Sequence variants of a nanobody against an ATP-binding protein

The target was an ATP-binding protein from Euryarchaeota.

Target sequence: MAELTVRADLSALEAIADFLAETLAGCGDELVFAIQLAVDEACSNIILYGYGGEPGSISIACTADEDAVHVTITDDGVAFDPLTAPPPPLDVPVEERPIGGLGVHFIRTVTDSVTYAREGEKNILSMEKKRPASG

Starting nanobody, numbered sequentially along the chain: EVQLLESGGGEVQPGGSLRLSCAASGFTSSILLMSWYRQAPGKQREWVSTIPSDGRTYYAESVKGRFTISRDNAKNTLYLQMSSLRAEDTAVYYCAAALETGKSLDNLEYWGQGTLVTVKP

All structures and binding outcomes described here were predicted by computer rather than measured.

Introducing R56→M/S104→N was predicted to lower binding relative to the starting nanobody, the initial parent. Binder R56, in CDR2, had formed salt bridges with target D40 and E41, while S104 in CDR3 only grazed target T109. Uncharged methionine cannot form such bridges, a plausible cause, although the design gave no reliable pose.

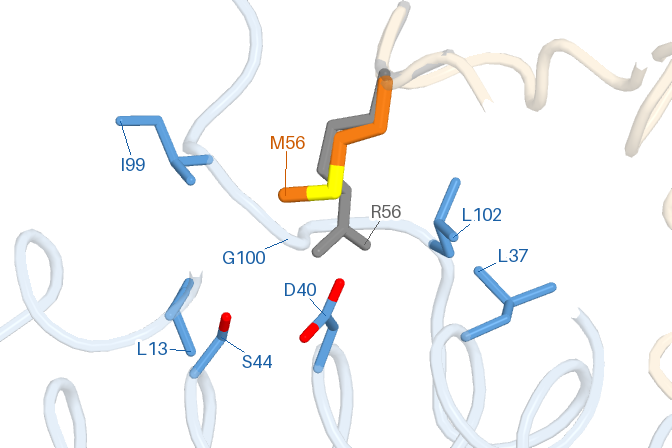
R56→M overlaid on the parent's pose, with the old side chain gray, the new one orange and target residues, including L37, D40 and L102, blue. These views use one predicted model apiece and draw its polar contacts as dashes; only those that persist from model to model count as bonds in the text.

Relative to the parent, L33→R/R56→F weakened the predicted association. Binder L33, in CDR1, had rested against target F106. The new contacts were uncertain, but either putting a charge beside that ring or removing the charge that paired with target D40 and E41 could have been responsible.

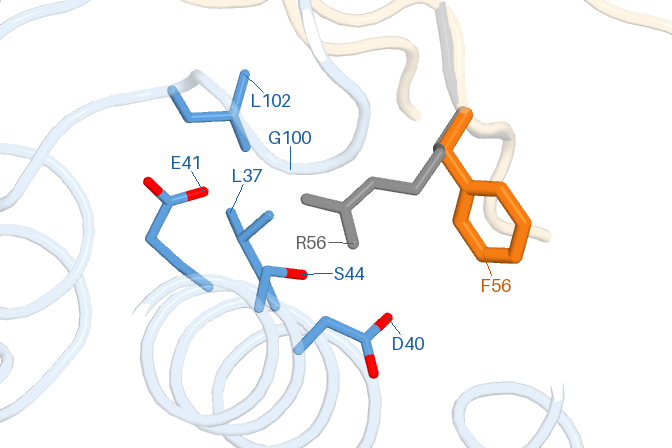
R56→F overlaid on the parent's pose near target L37, D40 and E41.

With E100→H, the complex was expected to form less readily. Binder E100, in CDR3, had packed against target L90 and made a backbone hydrogen bond to target H105. Histidine could in principle keep a backbone bond, and without a dependable pose the loss remained unexplained.

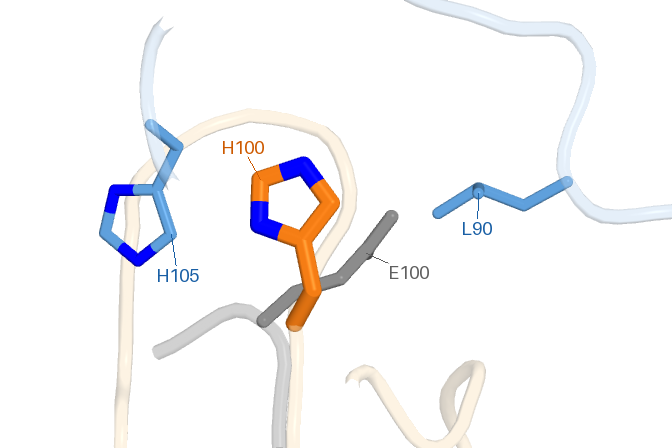
E100→H overlaid on the parent's pose near target L90 and H105.

The design carrying R56→K/E100→S was modelled as probably looser than the parent. Lysine kept a positive charge for target D40 and E41 but had less reach, and serine offered less side chain to pack against target L90. The model could not place this binder reliably, and either change might have contributed.

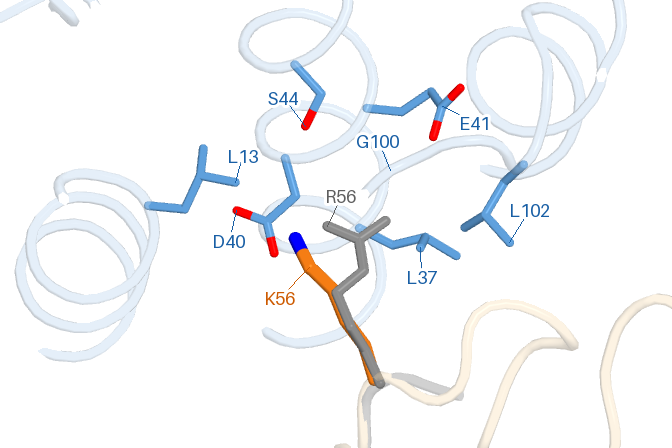
R56→K overlaid on the parent's pose near target D40, E41 and L102.

For predicted binding, L33→D/G102→Y was detrimental. Aspartate replaced the leucine that had met the hydrophobic ring of target F106, and tyrosine replaced a CDR3 glycine whose backbone had bonded to target H105. A buried charge and a crowded loop were both possible causes, but no trustworthy pose distinguished them.

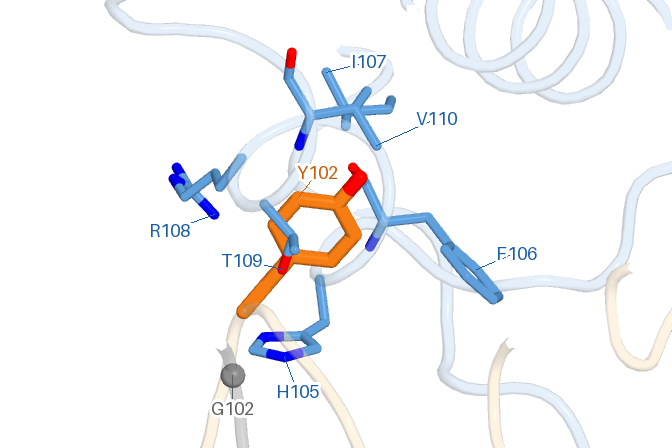
G102→Y overlaid on the parent's pose near target H105, F106 and T109.

Introducing R56→K alone lowered computed binding. The pose was again uncertain, but positive charge by itself appeared insufficient. Arginine's longer side chain and broad guanidinium group may be better able to engage target D40 and E41 together.

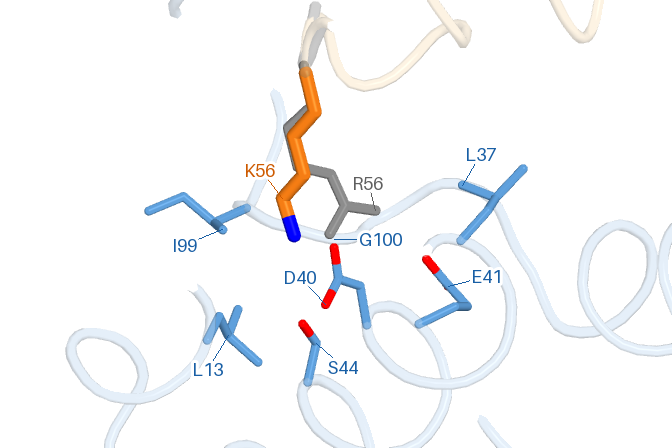
R56→K overlaid on the parent's pose near target D40, E41 and S44.

Compared with the parent, N107→D strengthened the predicted association, and the change was carried forward. Neither residue at this CDR3 position held a steady contact with the target. Elsewhere, binder L32 gained packing against target T109, and binder L105 formed a backbone-to-backbone hydrogen bond with the same threonine, although binder D106 also came near the like-charged target D112. The benefit was therefore probably indirect, perhaps through a shift in how the loop sat.

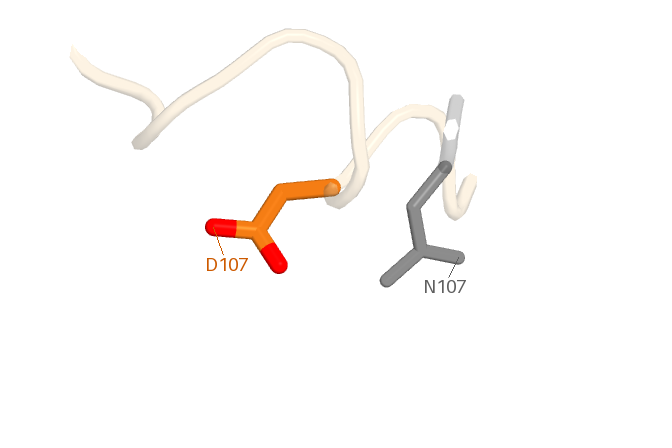
N107→D, with the earlier binder overlaid on the new pose.

When this new parent underwent A98→L, its complex was predicted to form far less readily. Binder A98, in CDR3, had only brushed target T109. No reliable pose emerged, but the larger leucine may not have fitted the loop in this sequence background.

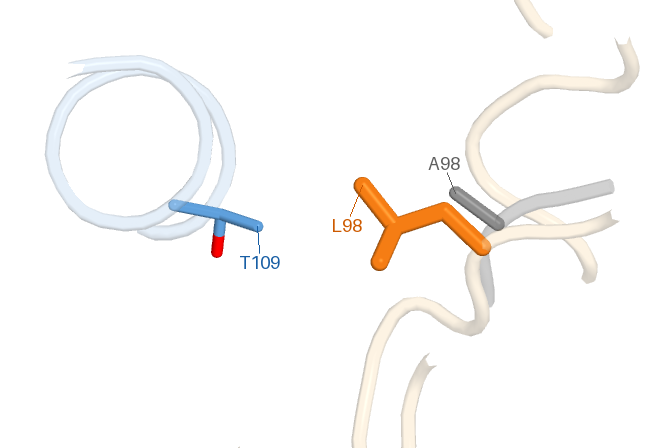
A98→L beside target T109.

The T28→H/L105→N design was computed to be probably looser than the parent. Binder T28, in CDR1, had no persistent target contact, whereas L105 in CDR3 had packed against target V110 and bonded to the backbone of target T109. Replacing that hydrophobic leucine with polar asparagine seemed the likelier cause, although the changes were not separated and the new pose was unresolved.

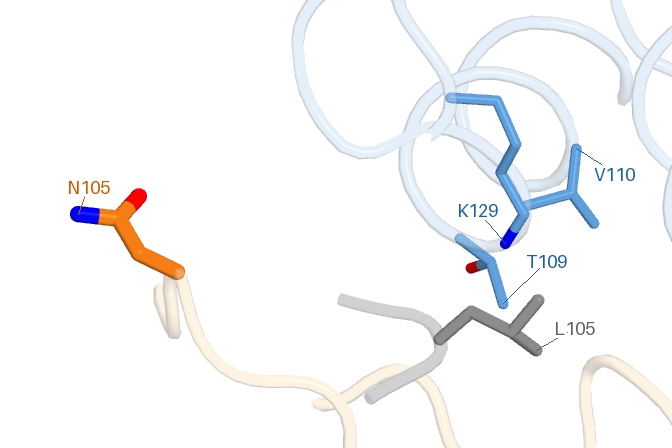
L105→N overlaid on the parent's pose near target T109, V110 and K129.

In terms of predicted binding, S30→R was strongly detrimental. Binder S30, in CDR1, had made no lasting contact with the target, and the arginine design could not be placed with confidence. The contacts thus did not explain the result, though added bulk or charge may have been poorly tolerated.

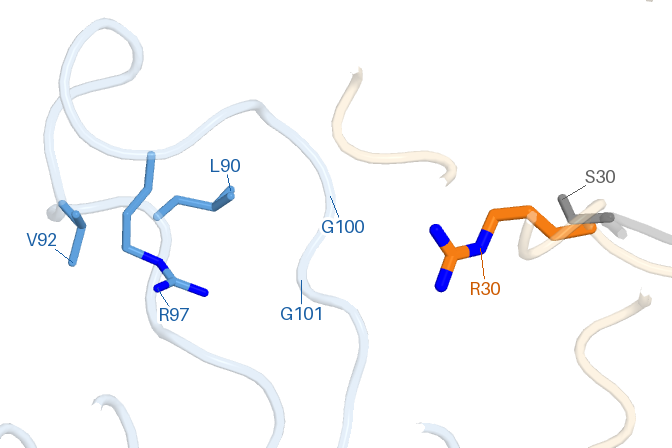
S30→R near target L90, V92 and R97.

Introducing S53→I/G102→T raised predicted binding, and both changes joined N107→D in the parent. In CDR2, binder S53 had lightly touched target V94 and F106, and isoleucine kept only the light contact with V94. In CDR3, G102 had no steady contact in the preceding parent, whereas T102 made a backbone hydrogen bond to target T109. Binder E100 regained its backbone bond to target H105, while binder L32 and D54 lost their packing against target T109 and F106, respectively. The added hydrogen bonding may have outweighed those losses, but neither change could be credited alone.

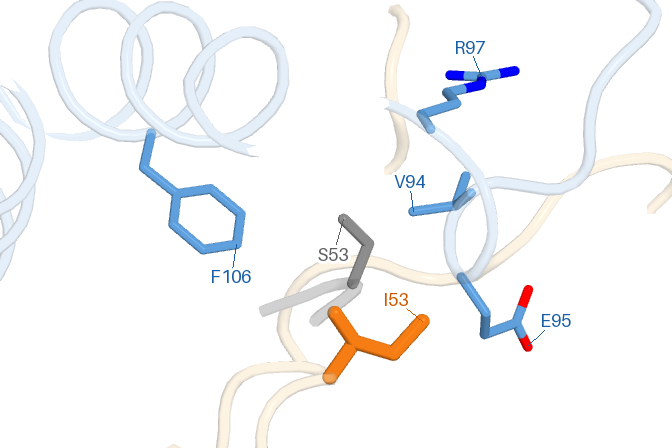
S53→I near target V94, R97 and F106.

Relative to this parent, L32→F/E100→R greatly weakened the modelled association. Binder L32, in CDR1, had lain against target F106, and E100 had bonded through the backbone to target H105. The bulkier ring may have crowded the first site, or the charge reversal may have unsettled CDR3, but there was no dependable pose to confirm either.

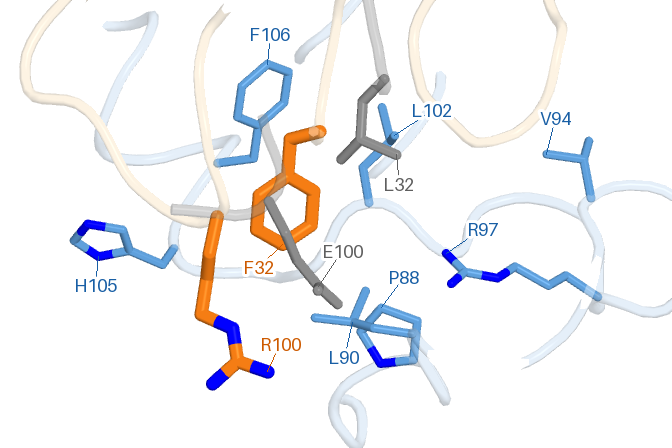
L32→F and E100→R near target L90, R97, H105 and F106.

With R56→A, the complex was expected to form much less readily. Alanine has neither the charge nor the length to bridge target D40 and E41. Although the design's pose was uncertain, the outcome agreed with the lysine result in suggesting a specific preference for arginine.

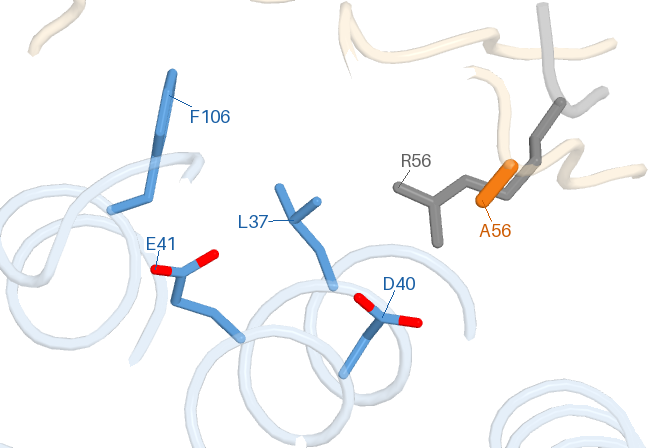
R56→A near target L37, D40 and E41.

The Y58→E/S104→Y design was modelled as probably far looser than the parent. Binder Y58, in CDR2, had packed against target F33 and L37, a hydrophobic patch poorly suited to glutamate. Tyrosine also added bulk where binder S104 had only skimmed target T109. Either could have mattered, and the new contacts could not be established.

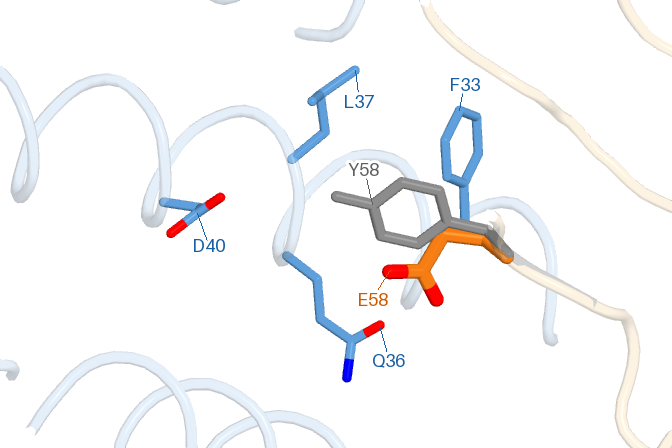
Y58→E overlaid on the parent's pose near target F33, L37 and D40.

As far as predicted binding went, P52→V was about neutral, and it was not retained. Binder P52, in CDR2, had made marginal contact with target L37, whereas valine packed against target F106. Binder L33 meanwhile lost its own contact with that ring, and binder T102 lost its backbone bond to target T109, so gains and losses may have cancelled.

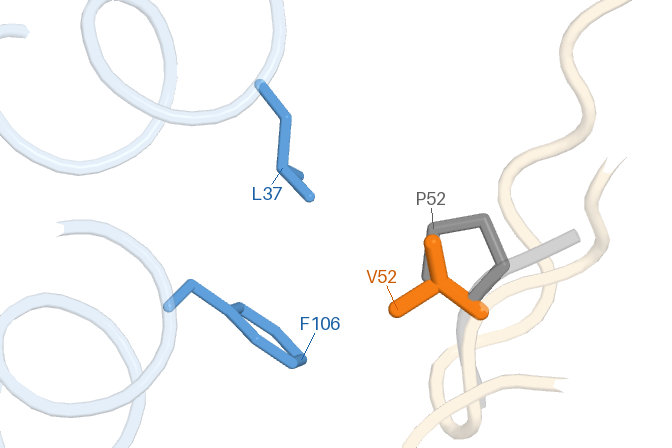
P52→V near target L37 and F106.

Introducing L99→T left computed binding essentially intact, and the parent stayed as it was. Binder L99, in CDR3, had made a backbone hydrogen bond to target H105, which threonine only grazed. Neither that bond nor the leucine side chain appeared essential in this background.

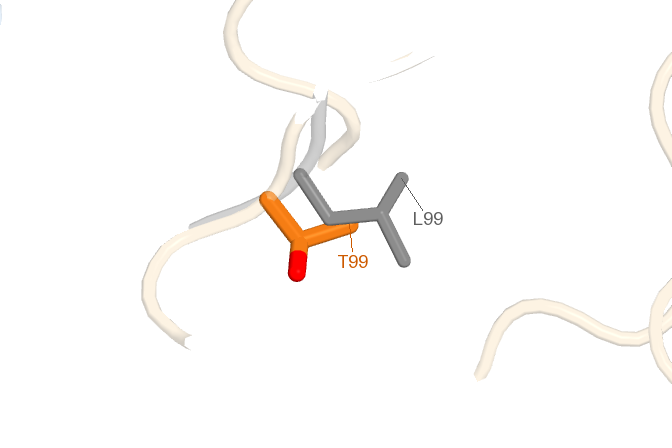
Close-up of L99→T in the binder.

Relative to the parent, A98→L/L99→T strengthened the predicted association, and both changes were kept. Binder A98 had no steady contact in this parent, whereas L98 lightly touched target H105, F106 and T109, and T99 preserved the backbone bond to H105. Binder I53 now packed against target V94, while the backbone bonds from binder E100 to target H105 and from binder T102 to target T109 were lost. Because L99→T alone had been neutral and A98→L had been strongly detrimental earlier, the value of leucine appeared to depend on its surroundings. The smaller T99 may have helped the loop accommodate it, although S53→I/G102→T had also been added since leucine was first tried.

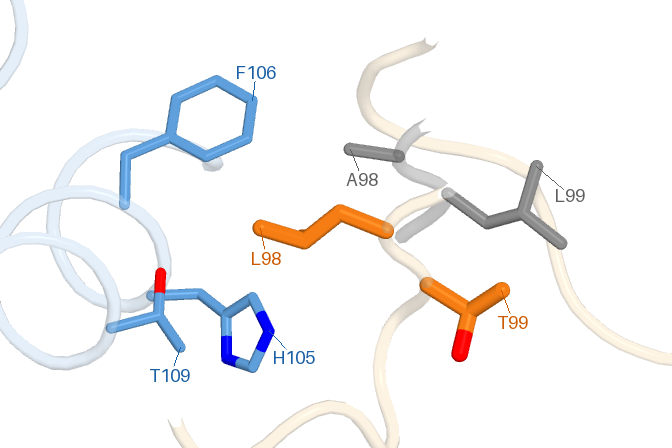
A98→L and L99→T near target H105, F106 and T109.

This design, carrying S53→I/A98→L/L99→T/G102→T/N107→D, was the best overall. It was predicted to bind far better than the starting nanobody, and its interface was modelled with confidence.

Final sequence: EVQLLESGGGEVQPGGSLRLSCAASGFTSSILLMSWYRQAPGKQREWVSTIPIDGRTYYAESVKGRFTISRDNAKNTLYLQMSSLRAEDTAVYYCAALTETTKSLDDLEYWGQGTLVTVKP

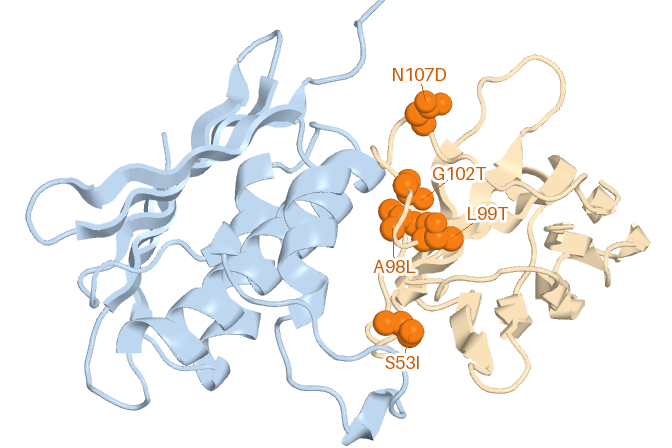
The final complex, with the target pale blue, the binder pale orange and side chains that differ from the start as orange spheres.

Taken together, the predictions favored a binder with arginine at position 56, paired with target D40 and E41, and hydrophobic side chains over the target's exposed helices. In the final model, binder L32, L33 and P52 covered target F106, while binder W47, T50, Y58 and L105 surrounded target F33. Binder L105 also met target V110, and binder I53 met target V94. Polar contacts linked binder Y37 to target E30, binder E61 to target D29 and binder D106 to target K129, although these positions were never varied. In CDR3, the favored arrangement had backbone hydrogen bonds from T99 and T102 to target H105 and from L105 to target T109, with aspartate at position 107 apparently helping indirectly.

The predictions disfavored replacing binder R56, even with lysine, and placing arginine at position 30 or histidine at position 100. Designs with a charge at binder position 33 or 58, asparagine at 105, or an aromatic ring at 32, 102 or 104 also fared worse, though each of these was tested only alongside another change. Leucine at binder position 98 was favored only in the background containing I53, T99 and T102.